# A nanobody against a Cytophagales DUF6922 protein

The target, a DUF6922 domain-containing protein from Cytophagales: MMLKLRRPLFWDIKESDIEKVIAESPEWVIPRVFDYGTLADIREVINLYGEEKTKEMLSRNKMKPLVRSMAYLFLQFDPEKRYAS

The starting nanobody: QVQLAESGGGLVQPGGSLRLSCSASGGNEELYIMGWYRQAPGKQRELVASILDLYGVVTNYADSVKGRFTISRDNVEKRVYLEMNNLKPEDTAVYYCNAVNRNDEYWGQGTQVTVSS

Backbone model:
Amino acid sequence: MMLKLRRPLFWDIKESDIEKVIAESPEWVIPRVFDYGTLADIREVINLYGEEKTKEMLSRNKMKPLVRSMAYLFLQFDPEKRYAS
Amino acid sequence: QVQLAESGGGLVQPGGSLRLSCSASGGNEELYIMGWYRQAPGKQRELVASILDLYGVVTNYADSVKGRFTISRDNVEKRVYLEMNNLKPEDTAVYYCNAVNRNDEYWGQGTQVTVSS
């Protein structure tokens, strides 16, 4: 079975559930990839869900510092105005 | 607790060069992202350059500095550098070092770069 994102990103998810989590839970998947993923993983998750969906999902909760920096650098998304002010 | 210290700023003539250095001390965590930002009087702070990976392979530059500035990092010494060539009056600003790990973000105090005849 070929997953759309790398399996190591889902260390706490039962393998049989990973595809469902990717398909149905972008609000969980996206911040996790920005926090724990490689730069290639971040590009892949943006490609998978699209730029606008990615920004929407990232904005639902307070971003951790690494996630916030990656959101700015990959998406120019800086809702807290920390980098371009 | 990471502390960032910048050095290498100063006064230089147009066309000149400077090398900024930023040292990180006091923390145990890896600094995933390291970079340089700048703020000129009356302007918003802007990205100059950043390194997005621990190996220094993935870099990001502002369009206004591409081809003139080079960012690099030394993970053994916990330093990030900005080599600035062919400096222009528009590069005049306070330059800030930035570093990010998973849970924390750090900023330096800034170093002044002035490009003037």
């Amino acid at each position: 079975m070929m997953l759309k994102l790398r399996r190591p990103l889902f260390w706490d998810i039962k393998e049989s559930d990973i595809e469902k989590v990717i398909a149905e839970s972008p609000e969980w998947v996206i911040p996790r990839v920005f926090d724990y993923g490689t730069l290639a993983d971040i590009r892949e998750v943006i490609n998978l869900y699209g730029e606008e969906k990615t920004k929407e999902m990232l904005s639902r909760n307070k971003m951790k510092p690494l996630v916030r920096s990656m959101a700015y650098l990959f998406l120019q998304f800086d809702p807290e105005k920390r980098y371009a002010s | 607790q990471v502390q960032l210290a910048e050095s290498g700023g100063g006064l230089v003539q147009p066309g000149g060069s400077l090398r900024l250095s930023c040292s990180a001390s006091g923390g145990n965590e890896e600094l995933y992202i390291m970079g340089w930002y700048r703020q000129a009087p009356g302007k918003q702070r802007e990205l100059v350059a950043s390194i997005l990976d621990l190996y220094g392979v993935v870099t990001n530059y502002a369009d206004s500095v591409k081809g003139r500035f080079t960012i690099s990092r030394d993970n053994v010494e916990k330093r990030v550098y900005l080599e600035m060539n062919n400096l222009k009056p528009e590069d005049t600003a306070v330059y800030y070092c930035n570093a990010v790990n998973r849970n924390d973000e750090y900023w330096g105090q800034g170093t002044q770069v002035t490009v003037s005849s």

The site is mostly helical. Target L39, L66, M70, L73 and F74 form a hydrophobic patch, which the binder's CDR1 and CDR2 cover. CDR3 reaches target D35 and Y36 as well as P65 to S69, and the binder's framework meets the target's C-terminal tail around Y83. Numbering is sequential along each chain and follows no antibody scheme.

Every structure and outcome here is computed, and none has been confirmed by experiment. Each round mutates the incumbent, the best design so far, and is judged against it.

## CDR3 beside target D35 and L66

Round 1 makes N101S in CDR3, where the asparagine only grazes target P65 and L66. The predicted result for binding is a gain over the starting design, and S101 is kept. The serine touches the same residues just as lightly, so the contacts do not explain the gain.

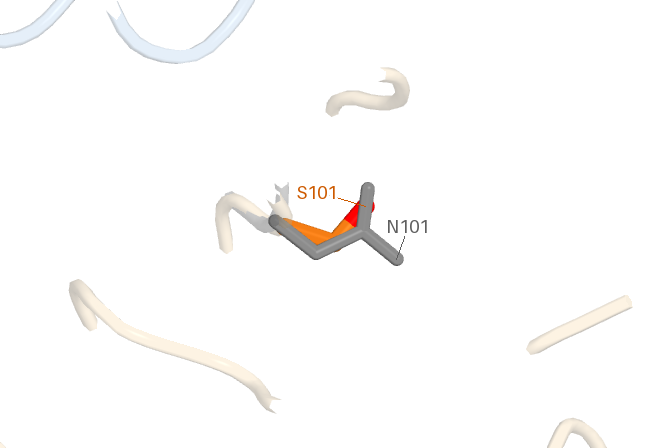
N101S, with the old side chain in gray and the new in orange; target residues, blue in these close-ups, are here too distant to be drawn. In every panel, a dashed line is a polar contact in that particular model; only those that persist from model to model count as bonds in the text.

Round 2 pairs S101D with R102K. S101 is peripheral, while R102 forms a salt bridge with target D35, hydrogen bonds to the backbones of D35 and L66, and lies against Y36. Carrying both mutations, the binder is expected to attach far less firmly, and the incumbent stays. The variant cannot be placed reliably. Lysine may be a poor substitute for the guanidinium group, or the new carboxylate may be unwelcome; the two effects cannot be separated.

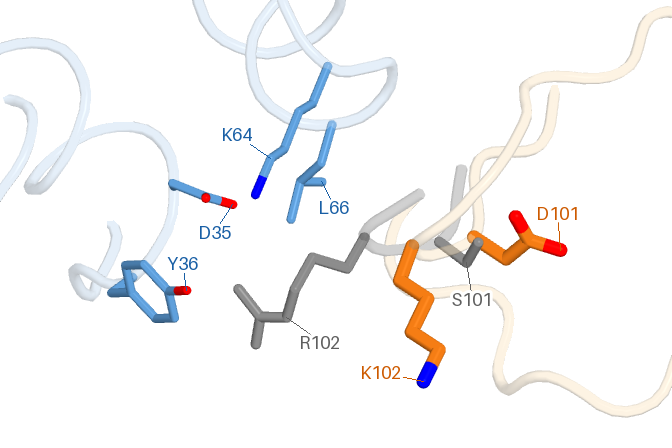
S101D and R102K with target D35, Y36, K64 and L66.

## CDR1 and CDR2 over the hydrophobic patch

Round 3 combines E30Y, at a CDR1 position with no lasting target contact, and L52V, where the CDR2 leucine rests on target L39, L73 and F74. Introducing the pair increases predicted affinity, and both are carried forward. Y30 makes no lasting contact either. V52 meets target L39 and M70, and binder L54 now settles against target T38 and L39, with a main-chain hydrogen bond to L39. The smaller valine may let CDR2 seat more closely, though E30Y could also contribute.

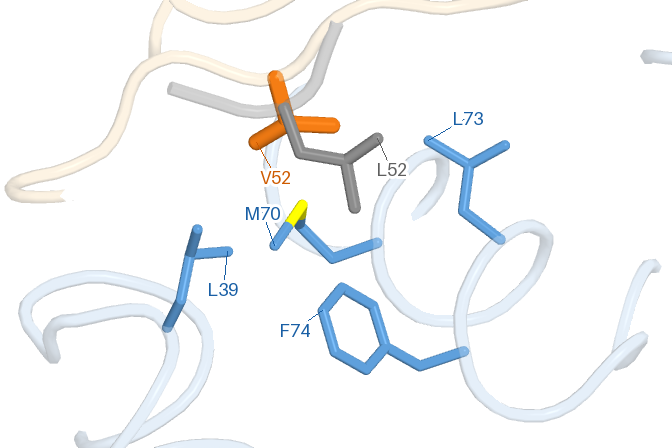
L52V among target L39, M70, L73 and F74.

Round 4 tries Y32A in CDR1, where the tyrosine leans on target L66. Modelled binding shows a loss relative to the incumbent, so Y32 remains. Alanine hardly reaches L66, binder L54 loses its contact with target T38 and its hydrogen bond to L39, and binder Q44 leaves target S85. The ring probably both covers the leucine and steadies the binder's orientation.

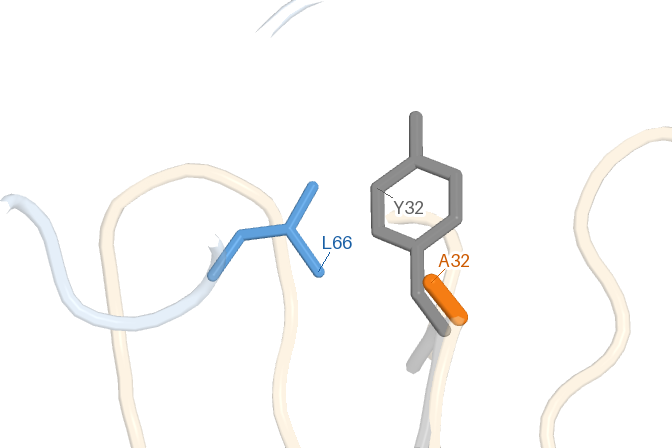
Y32A next to target L66.

Round 5 makes L54G and N103R. L54 holds its contacts with target T38 and L39, while N103 in CDR3 brushes target K64 and P65. This binder is predicted to attach much less firmly and is dropped. G54 scarcely meets its former partners, R103 only skims P65, and binder R102 loses its main-chain bond to target L66. Glycine removes a hydrophobic side chain and may loosen CDR2, while an arginine near target K64 could add repulsion.

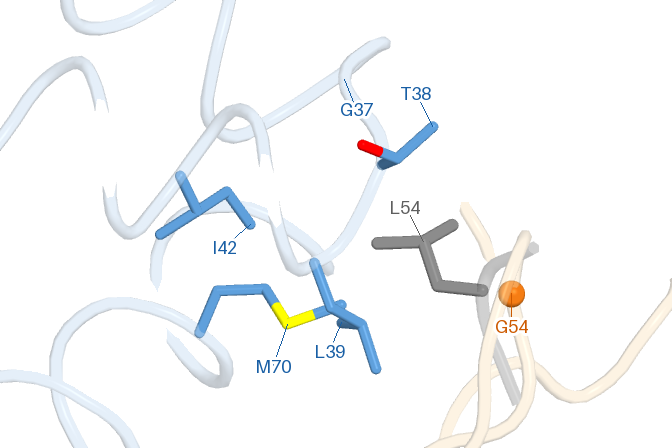
L54G with target G37, T38, L39, I42 and M70.

## Around target Y36, L39 and F74

Round 6 makes R102W, replacing the arginine that pairs with target D35, lies on Y36 and bonds to the L66 backbone. The mutation raises computed affinity, and W102 joins the incumbent. Tryptophan lies against D35 and Y36 with neither the salt bridge nor the hydrogen bonds. A broad aromatic surface may be worth more here than a charge pair that must compete with water.

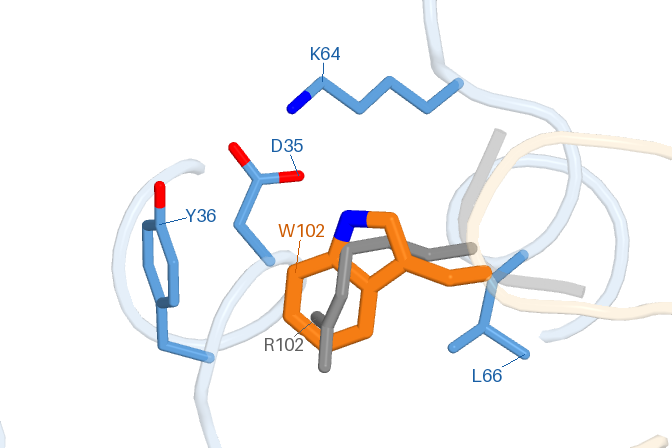
R102W with target D35, Y36, K64 and L66.

Round 7 tests V58L in CDR2, where the valine touches target L39 and F74. The prediction for binding is a loss, so V58 stays. Leucine keeps F74 but gives up L39, which binder V52 picks up. The compact valine seems to fit better between the two target side chains.

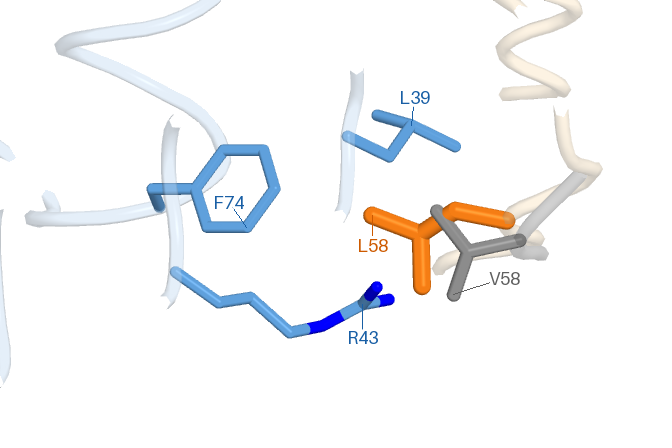
V58L near target L39, R43 and F74.

Round 8 combines Y55G with the reversion W102R. Y55 in CDR2 rests on target T38, and W102 on D35 and Y36. With these mutations the binder is expected to hold less firmly, and neither is adopted. G55 hardly meets T38, and the arginine recovers its polar bonds to D35. Binder L54, N103 and E105 gain contacts, but binder I33 and L47 come off target L73, and binder Y37 off target Y72. That lost packing may outweigh the gains, though neither mutation can be singled out.

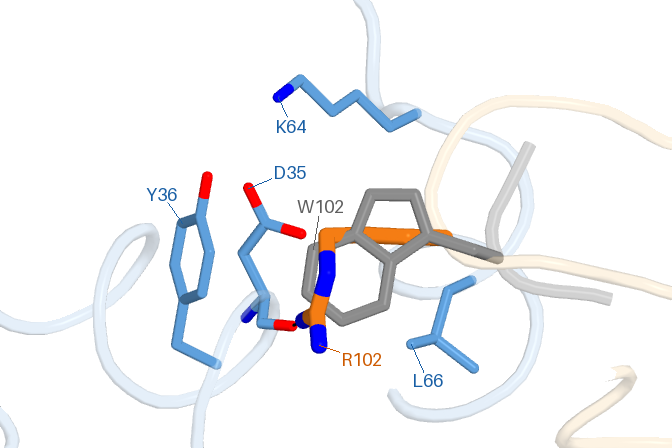
W102R beside target D35, Y36, K64 and L66.

## The helix from target P65 to F74 and its edges

Round 9 couples W102R, again removing the ring from target D35 and Y36, with I33L in CDR1. The isoleucine sits on target L66, M70 and L73. Introducing the pair sharply decreases predicted affinity, leaving the incumbent in place. R102 remakes its salt bridge, but L33 only grazes target S69, M70 and L73, and contacts from other binder residues to target T38, Y72 and L73 disappear. Leucine's different branching may unseat the central packing, with the reversion perhaps adding to the cost.

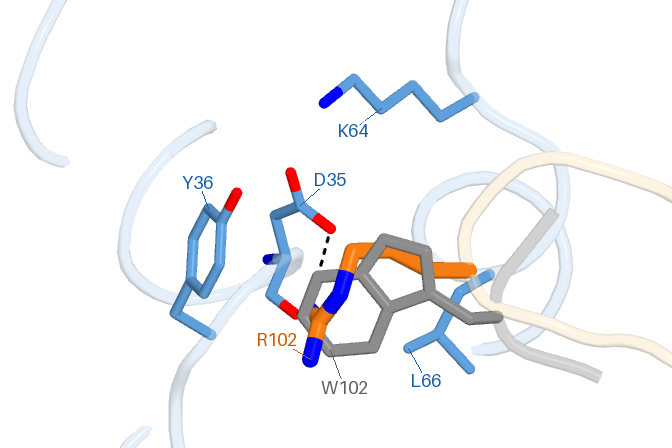
The W102R mutation of this pair, with target D35, Y36, K64 and L66.

Round 10 makes V58Y and N103L, changing the valine on target L39 and F74 and the asparagine that brushes K64 and P65. Computed binding shows a large loss, and the pair is discarded. Y58 meets target R43 and F74 but misses L39, and L103 merely skims P65. Binder L54 leaves target T38, although binder R45, V52 and W102 gain contacts. As with V58L, a larger residue at 58 loses L39, which suggests a size limit, but N103L may share the blame.

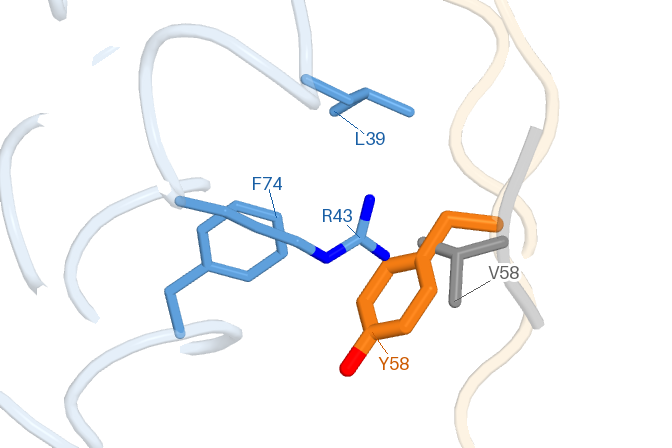
V58Y with target L39, R43 and F74.

Round 11 brings N103F and E105W into CDR3. N103 lies lightly by target K64 and P65, whereas E105 forms a salt bridge with target R68 and a hydrogen bond with Y83. So altered, the binder is predicted to attach far less firmly, and the incumbent stands. No reliable bound arrangement emerges. Losing the glutamate's charge pairing is a plausible cause, as is crowding by the new rings.

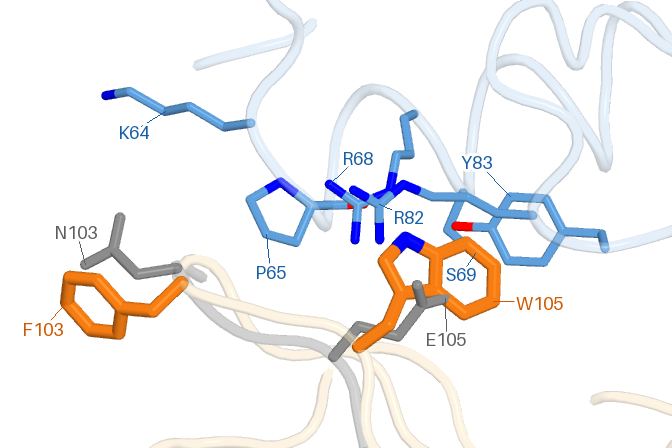
N103F and E105W, laid onto the earlier design's pose, with target K64, P65, R68, S69, R82 and Y83.

Round 12 isolates I33L, at the isoleucine that contacts target L66, M70 and L73. On its own it greatly lowers modelled affinity, so I33 is retained. The variant has no dependable placement on the target. Since the two side chains match in size and are similarly hydrophobic, shape is the likely issue, particularly isoleucine's branch at the beta carbon.

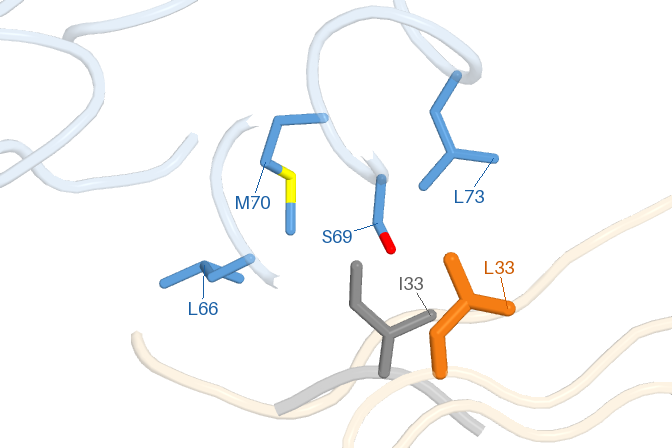
I33L with target L66, S69, M70 and L73.

Round 13 repeats Y32A, now with W102 present and the tyrosine still on target L66. The predicted result is a large loss of binding, and Y32 stays. Alanine again falls almost out of reach of L66, and binder L54 again leaves target T38. New contacts from binder V52 to target L39 and from W102 to target L66 apparently cannot stand in for the ring.

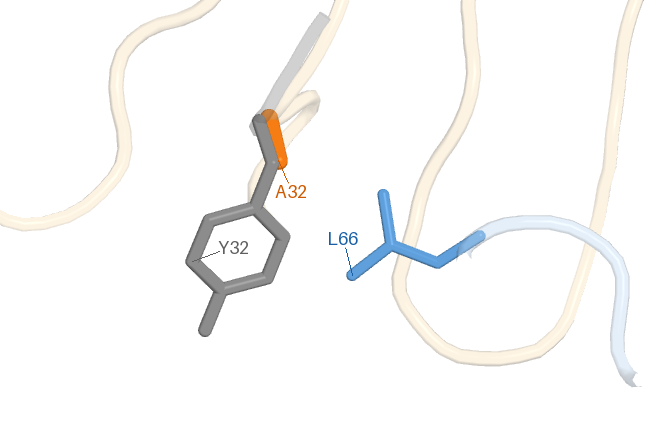
Y32A in this background, with target L66.

Round 14 combines I33T, at the residue on target L66, M70 and L73, with V58I, at the residue on L39 and F74. The binder is expected to attach much more weakly, and neither mutation is kept. Its position on the target is too uncertain for contacts to be read. Threonine keeps the beta branch but puts a hydroxyl against a hydrophobic surface, and isoleucine adds bulk at 58; either could be responsible.

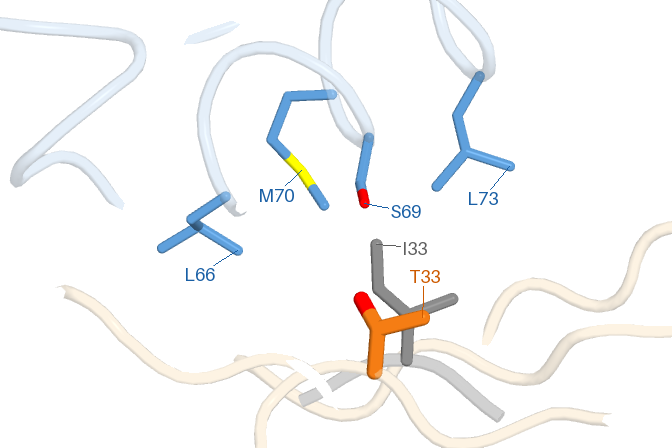
I33T with target L66, S69, M70 and L73.

## The rim at target T38, K64 and Y36

Round 15 pairs Y55G with N103D. The tyrosine lies on target T38, and the asparagine brushes K64 and P65. Introducing them increases predicted affinity, and both enter the incumbent. G55 and D103 make only glancing contact, but binder L54 gains target M70, and binder R45 adds a main-chain hydrogen bond to target S85. Glycine may let CDR2 adjust, since the M70 contact also appears in round 8, and aspartate may suit the nearby target K64, although no salt bridge is seen. Neither is tested alone.

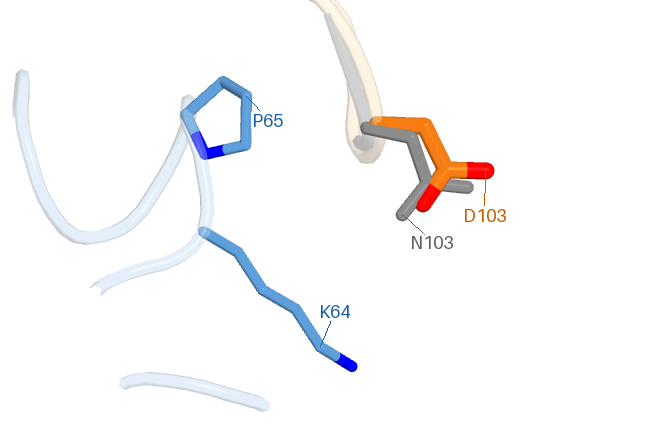
N103D near target K64 and P65.

Round 16 makes V58L and W102R, with the valine on target L39 and F74 and the tryptophan now on Y36 alone. Modelled binding shows a loss against the incumbent, which is kept. This time L58 holds L39 and gives up F74, again failing to span both. R102 pairs with target D35, and binder L54 and E105 gain contacts, but binder I33, Y37 and R45 lose theirs with target L73, Y72 and R82, respectively. Either mutation could account for the loss.

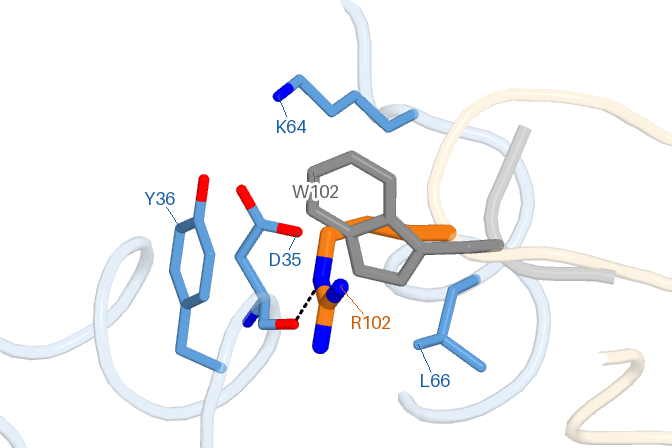
W102R from this double mutant, with target D35, Y36, K64 and L66.

Round 17 makes W102R alone, taking the tryptophan off target Y36. Carrying it, the binder is predicted to attach far less firmly, so W102 stays. Arginine restores the D35 salt bridge, and binder E46, L54 and E105 gain contacts. However, binder I33 leaves target L73 and Y37 leaves target Y72, as in rounds 8 and 16, and Q44 leaves target S85. Tryptophan may therefore favor a better seating across the whole helix. The contacts do not clearly explain why the loss is milder when V58L is also present.

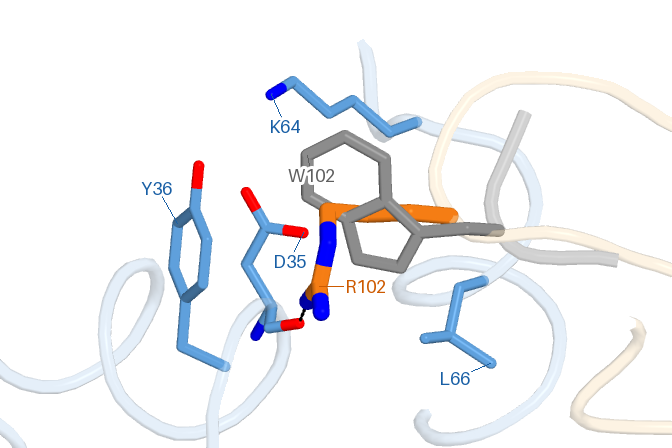
W102R alone, with target D35, Y36, K64 and L66.

## The interface as a whole

The best design comes from round 15. It carries E30Y, L52V, Y55G, N101S, R102W and N103D, has a confidently modelled interface, and is predicted to bind far better than the start.

Its sequence: QVQLAESGGGLVQPGGSLRLSCSASGGNEYLYIMGWYRQAPGKQRELVASIVDLGGVVTNYADSVKGRFTISRDNVEKRVYLEMNNLKPEDTAVYYCNAVSWDDEYWGQGTQVTVSS

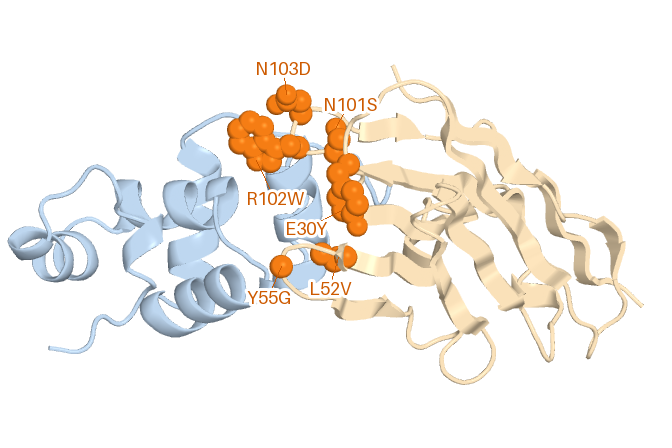
The final complex, with the target in pale blue, the binder in pale orange and the side chains that differ from the start as orange spheres.

The predictions favor closely fitted hydrophobic side chains at the center: binder I33 on target L66, M70 and L73, the ring of Y32 on target L66, and a compact valine at 58 spanning target L39 and F74. In CDR2, the favored design has V52 and L54 on target M70, with L54 also on T38 and bonded to the L39 backbone, though this evidence comes from paired mutations. In CDR3, the predictions prefer serine to asparagine at 101 and tryptophan to arginine at 102, against target Y36. They are also consistent with keeping glutamate at 105 for target R68 and Y83. Binder V100 on the target helix, L47 and S50 on target L73, and Y37, Q44, R45 and W107 along the target's tail complete the interface but remain untested.

The predictions argue against trimming binder Y32, reshaping I33, enlarging V58 or trading W102 for a salt bridge. Less certainly, they disfavor glycine at 54 and bulky residues at 103 and 105. On this surface, even a conservative hydrophobic swap can cost predicted affinity if it changes the fit.